Student: What surface does this 93-residue minibinder cover on its target, a lipocalin/cytosolic fatty-acid binding domain-containing protein from Mytilus?

Target: MAQFLGKWKSVSMSNMEGIGKALGYSDEMIKMAKASTWTFEFTKEGDRWSVSNESNNTPKSTNTYEKEGKELVTKGPSGKCMKLIIKFDSDTKMTVMEKWEQATGWKDMKLVRTIEGNTMTALIAIKGFGRSGKWRKDDPSIREMHID

Starting binder: MEELEKLLKKALEEDNMPAFASLYGYSPAAYVFAKGVDIYGKVKGSKEVEKVGLTLEEFLEKAAKKIKPEELKNFTDKDRIELFVKVVKEAAQ

Backbone model:
């Protein structure tokens, strides 16, 4: 888990067009997402884990989990609820279990981040669809999204 | 503004950003921006937007001037509809 600490910068996203269309994104959103870069910073204070993100010239934003395995309940940007649990499966693998409020119930998602050397690969899984991306410590990796 | 508001409500019925939530670190500012871009693409064909010829870049510039940074944390779908309508009305003057 200490290997996640520090700054990471995205390189690119694989298959954003396919993922975006399946998620119902407009062409403008897909184009913006393909052109975007993100930085992440993972920090730890005691049992608390914080993930900070900065992208698209927006102010830095931080999300803090009280501890591994404890559910974080919060609001997304549209005012709908989301529920998140972070777990470290090994020194080089973390999983975030996600539940997102929708009009008809909850959408389940899973984010898996794995590290090999200075490269982090992110995988977002939605109901059996999988893709991968890469992240580098000090330099970016590719993100991947999985569509339900 | 009837057609625009109808399309805005439809575009906001589902939260299509959950895949980016974990990637953005759940940043309110990034999500307000990204969702705005997504929704513009879905409503640009309304008669109200077509009549004024509002481009994405013009929309984002005008919208940014109307949002204070401290408002982004609690920016709701209602706020989003009101902002779009206000920008389109202003462009029509």
């Amino acid at each position: 888990m200490a290997q996640f600490l520090g700054k990471w910068k995205s390189v690119s996203m694989s298959n954003m067009e396919g993922i975006g269309k399946a998620l119902g994104y407009s062409d403008e959103m897909i184009k913006m997402a393909k052109a975007s870069t993100w930085t992440f910073e993972f920090t730890k204070e005691g049992d608390r884990w914080s993930v900070s993100n900065e992208s698209n010239n927006t102010p830095k934003s931080t999300n803090t989990y009280e501890k591994e395995g404890k559910e974080l309940v919060t609001k997304g940007p549209s005012g709908k609820c989301m529920k998140l649990i972070i777990k470290f499966d090994s020194d080089t693998k973390m999983t975030v279990m996600e539940k997102w409020e929708q009009a008809t119930g909850w959408k389940d998602m899973k984010l898996v981040r794995t590290i090999e050397g200075n490269t982090m690969t992110a995988l977002i899984a939605i109901k059996g669809f999988g893709r991968s991306g890469k992240w580098r410590k000090d330099d970016p990796s590719i993100r991947e999204m999985h569509i339900d | 503004m009837e057609e625009l508001e109808k399309l805005l409500k439809k575009a906001l019925e589902e939260d299509n950003m959950p895949a980016f939530a974990s990637l953005y670190g759940y940043s309110p500012a990034a999500y307000v921006f990204a969702k705005g871009v997504d929704i513009y693409g879905k409503v640009k064909g309304s008669k109200e937007v077509e009549k004024v010829g509002l481009t994405l870049e013009e929309f984002l510039e005008k919208a940014a001037k109307k949002i204070k940074p401290e408002e982004l944390k609690n920016f709701t779908d209602k706020d989003r509809i009101e902002l779009f309508v206000k920008v389109v009305k202003e462009a029509a003057q």

Tutor: It covers several strands, their neighboring loops and a helical patch around target M29, mainly using its second and third helices. Every structure and every change in binding discussed here is a computational estimate, not a measurement.

Student: Binder D15, in a loop, hydrogen-bonds through its backbone to target Q102. Briefly: D15G and predicted binding?

Tutor: Impairs it greatly, leaving no reliable pose. Glycine could still make that backbone bond, so the lost charge or added flexibility may be responsible. The starting design stays the parent, the best so far, on which each round builds.

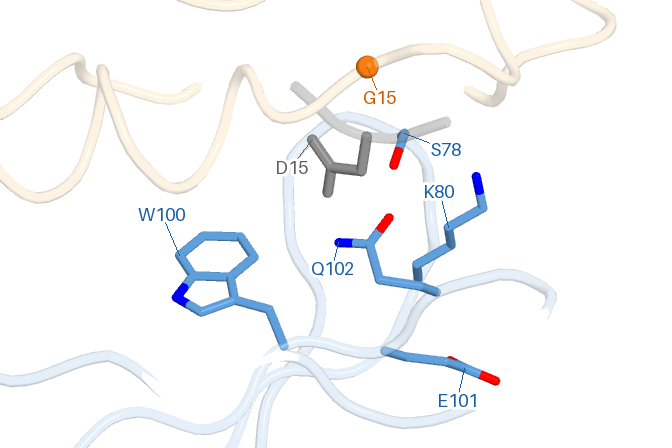
D15G overlaid on the parent's pose near target W100 and Q102, with the old side chain gray, the new one orange and target residues blue. Dashes in these pictures mark polar contacts in a single prediction; only those that persist from model to model count as bonds in the text.

Student: Binder L23, in the second helix, rests against target I124, and its backbone bonds to target R143. Would I regret ordering L23G?

Tutor: Probably; predicted binding gets worse. Glycine only grazes target L111, R113 and I124, likely giving up hydrophobic packing and some helix stability.

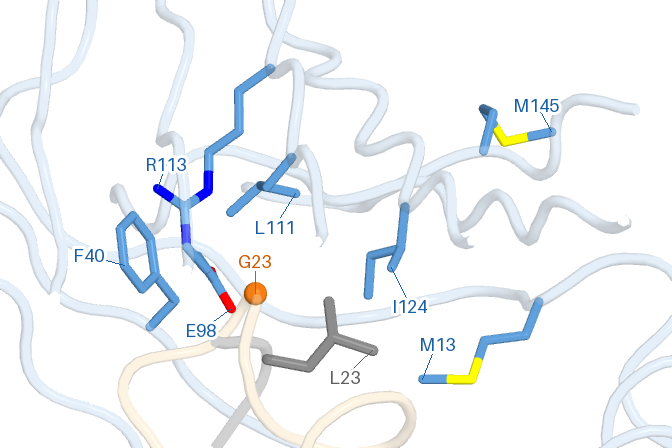
L23G near target L111, R113 and I124.

Student: Next door, binder Y24 hydrogen-bonds to target W38 and lies against it and S55. Weaker or stronger with Y24H?

Tutor: Stronger, by prediction. Histidine still meets W38, without the hydrogen bond, and its backbone now bonds to target N53. The smaller ring may let the helix end settle against the strands. Y24H joins the parent.

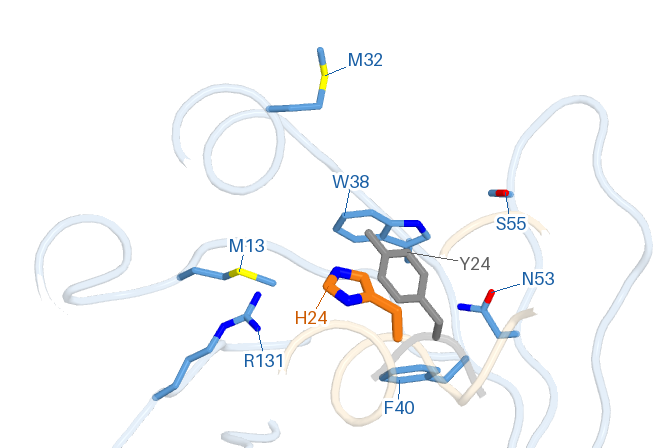
Y24H near target W38, N53 and S55.

Student: Binder G25, in the following loop, lightly brushes target F40, N53, S61 and N63. Describe the predicted consequence of G25F.

Tutor: Decline. It is steep, and no convincing complex emerges. There is probably no room for a ring, or the turn needs glycine's backbone freedom.

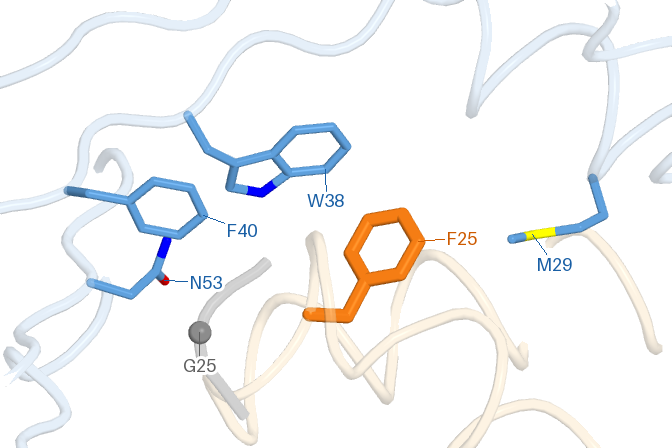
G25F overlaid on the parent's pose near target W38, F40 and N53.

Student: Binder V37, in the third helix, contacts target E28. Consider V37A. Does it raise, lower or preserve modelled binding?

Tutor: Lowers it sharply, with no trustworthy pose. Alanine may be too small to fill the space between the helices.

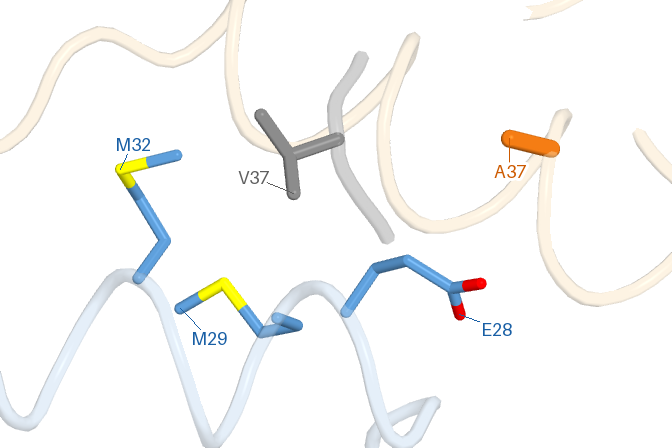
V37A overlaid on the parent's pose near target E28, M29 and M32.

Student: Earlier in that helix, binder Y31 lies against target P77 and S78. What does Y31Q do to predicted binding?

Tutor: Impairs it. Glutamine keeps P77 but loses S78, and a new salt bridge from binder D77 to target K80 doesn't compensate. A flat ring probably suits the proline better than a flexible amide.

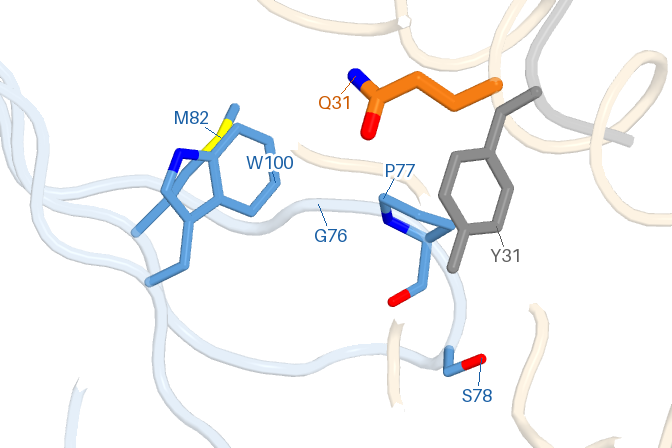
Y31Q near target P77 and S78.

Student: Binder M17, in the second helix, nestles against target Y25 and M29. Is M17I an order I'd regret?

Tutor: Probably; modelled binding is far worse. Isoleucine holds Y25 but loses M29. Though also hydrophobic, it is shorter and branched, and likely cannot span both.

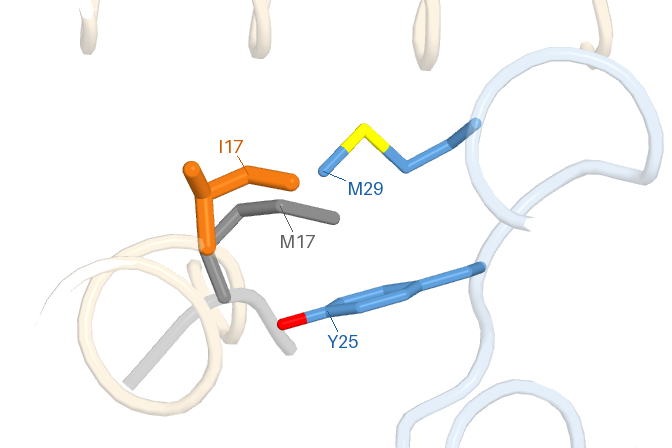
M17I near target Y25 and M29.

Student: In this parent, binder D15 touches target Q102 and makes a backbone bond to target K107. Weaker or stronger with D15N?

Tutor: Much weaker, by prediction. Asparagine still touches Q102, but the K107 bond disappears. Both replacements here remove the negative charge, and this one keeps the shape, which suggests the charge matters.

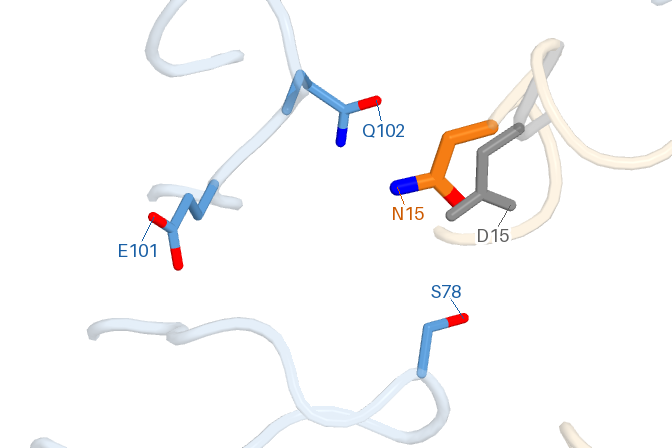
D15N near target S78, E101 and Q102.

Student: Binder Y40, in the third helix, just skims target E28. A verdict on the predicted effect of Y40Q?

Tutor: Decline. It is a large one, and the binder's placement becomes uncertain. So faint a contact doesn't explain that; the ring may support the binder's own fold.

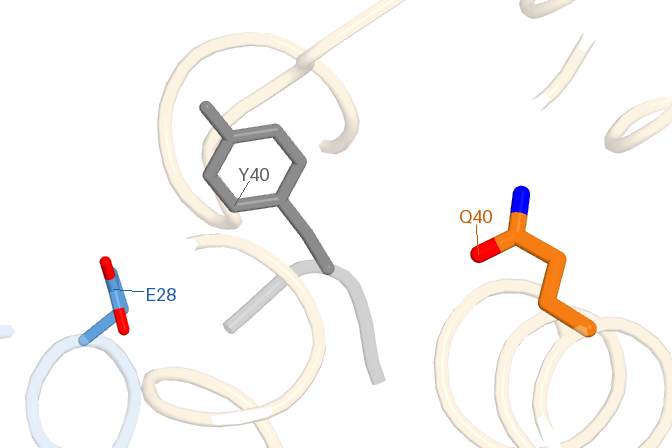
Y40Q overlaid on the parent's pose near target E28.

Student: Binder K73, in a later loop, has a glancing contact with target K75. Does K73I raise, lower or preserve computed binding?

Tutor: Lowers it substantially. Isoleucine sits against K75, and a like-charge pairing is gone, so the contacts don't account for the loss.

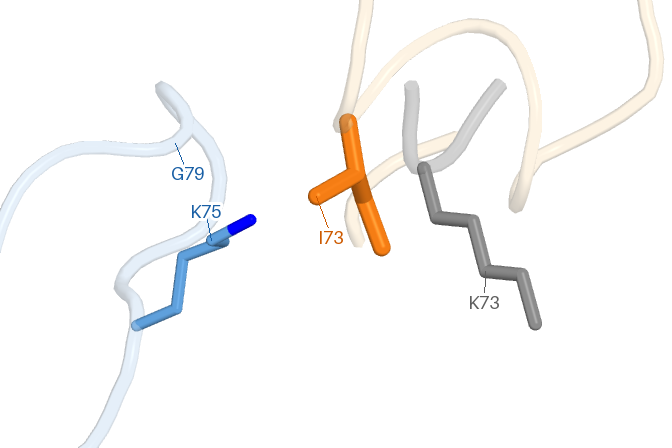
K73I near target K75 and G79.

Student: Binder S27, in the loop between the second and third helices, touches target N53. Briefly: S27K and predicted binding?

Tutor: Impairs it severely, and no dependable pose remains. A long, charged side chain probably cannot fit where serine tucks against the strand.

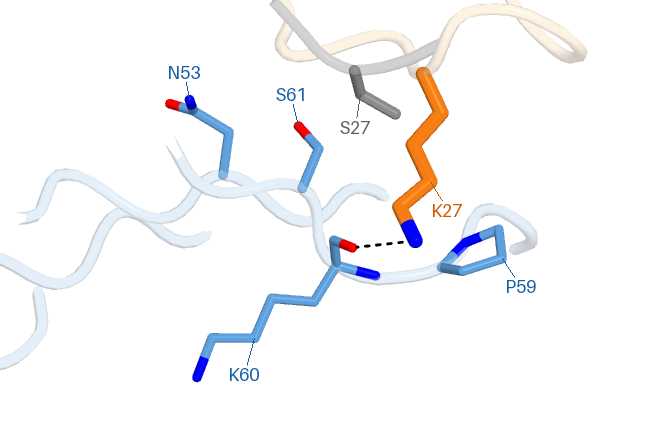
S27K near target N53, P59 and S61.

Student: Back to binder M17, against target Y25 and M29. Would I regret M17G?

Tutor: Probably; expected binding falls a long way, with no credible pose. Together with isoleucine, this suggests the patch needs methionine's reach.

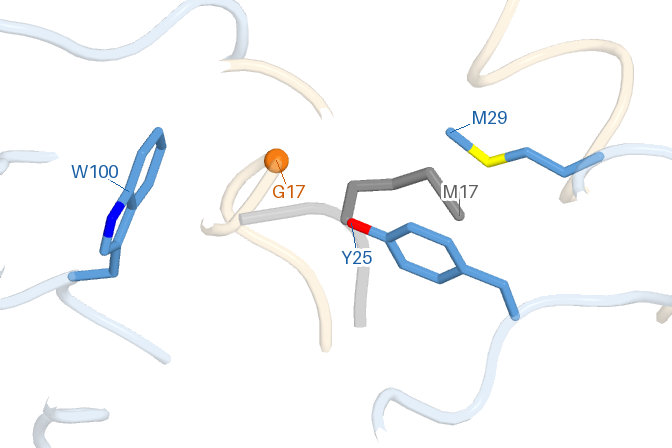
M17G near target Y25, M29 and W100.

Student: And binder Y31 again, on target P77 and S78: weaker or stronger with Y31E?

Tutor: Far weaker in the prediction, which cannot place the binder with confidence. Like glutamine, glutamate lacks the ring, and putting a charge against proline may explain why it fares worse still.

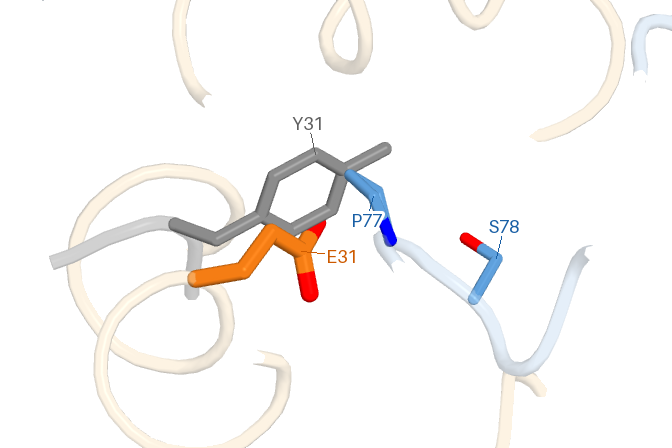
Y31E near target P77 and S78.

Student: Binder S22, in the second helix, hydrogen-bonds to target E98. The predicted consequence of S22E?

Tutor: Decline. The drop is large, with no reliable complex. A small hydrogen-bond donor becomes a bigger acid, which probably repels E98 and crowds the site.

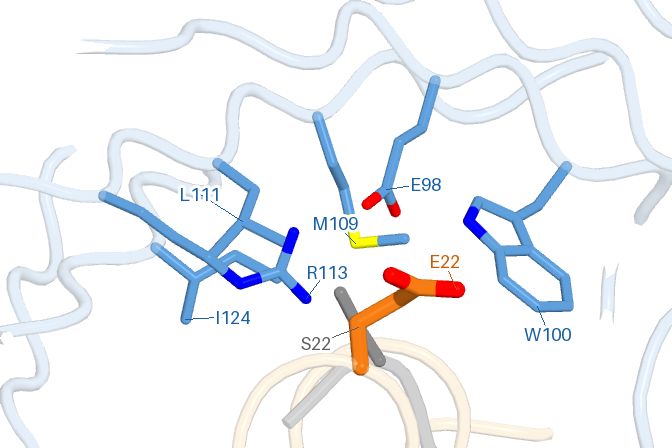
S22E near target E98, W100 and R113.

Student: Binder F20, in the same helix, presses on target M29, A33 and W38. Does F20L raise, lower or preserve modelled binding?

Tutor: Lowers it markedly, leaving the pose in doubt. Leucine likely underfills a hydrophobic space suited to a broad ring.

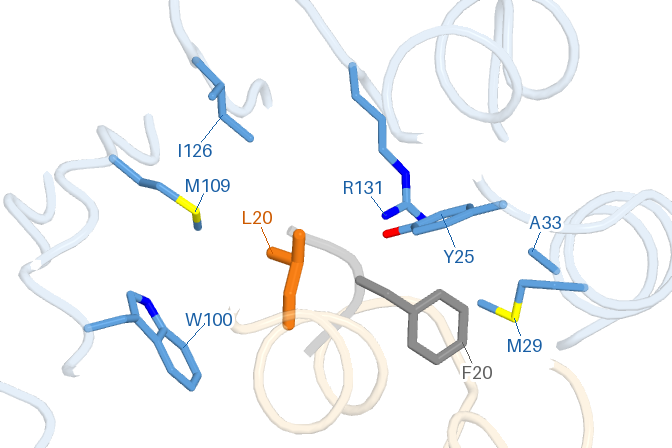
F20L overlaid on the parent's pose near target Y25, M29 and A33.

Student: Binder N74, in a loop, only just reaches target K75. Briefly: N74D and predicted binding?

Tutor: Improves it. Aspartate forms a salt bridge with K75, the likely source of the gain. Binder Y26 also picks up contacts with target N63 and Y65, including a hydrogen bond to Y65. N74D is carried forward.

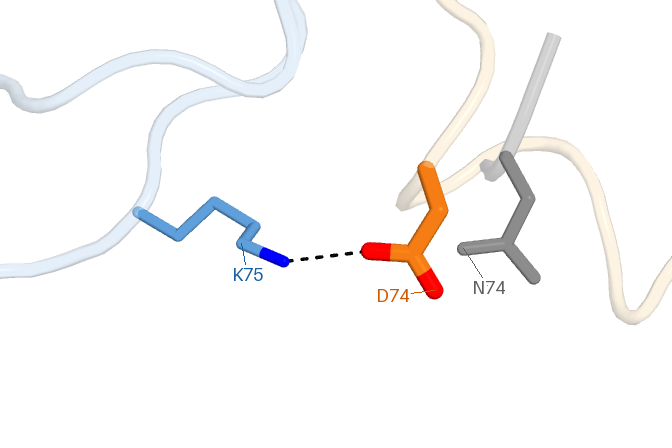
N74D near target K75.

Student: Which design comes out best overall?

Tutor: Y24H/N74D, predicted to bind far better than the start, with a confidently modelled interface.

Final binder: MEELEKLLKKALEEDNMPAFASLHGYSPAAYVFAKGVDIYGKVKGSKEVEKVGLTLEEFLEKAAKKIKPEELKDFTDKDRIELFVKVVKEAAQ

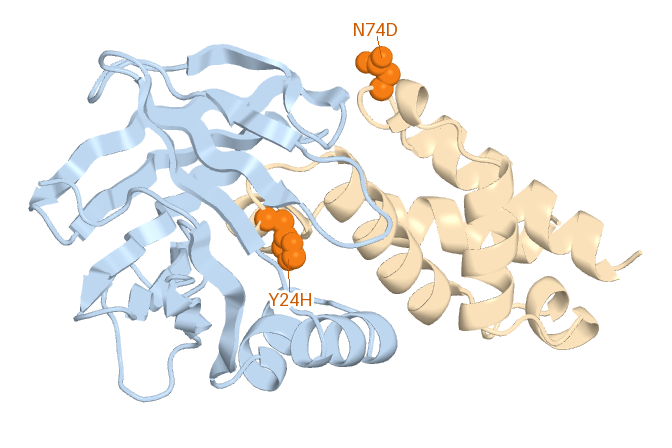
The final complex, with the target pale blue, the binder pale orange and the side chains changed by Y24H/N74D as orange spheres.

Student: So what does this target want from a binder?

Tutor: The predictions favor well-fitted hydrophobic side chains: binder M17 and F20 around target M29, L23 on target I124, V37 by target E28, and the Y31 ring on target P77. Near the strands, they favor histidine over tyrosine at binder 24, glycine at 25, and small serines at 22 and 27. Aspartate suits binder 15, and also 74, opposite target K75.

Binder Y26 reaches deep among the strands and D38 hydrogen-bonds to target S26, though neither is varied here. The predictions argue against trimming the hydrophobic contacts, crowding binder 25 or 27, or pointing an acid at target E98. They also favor keeping binder Y40 and K73, however marginal their contacts look.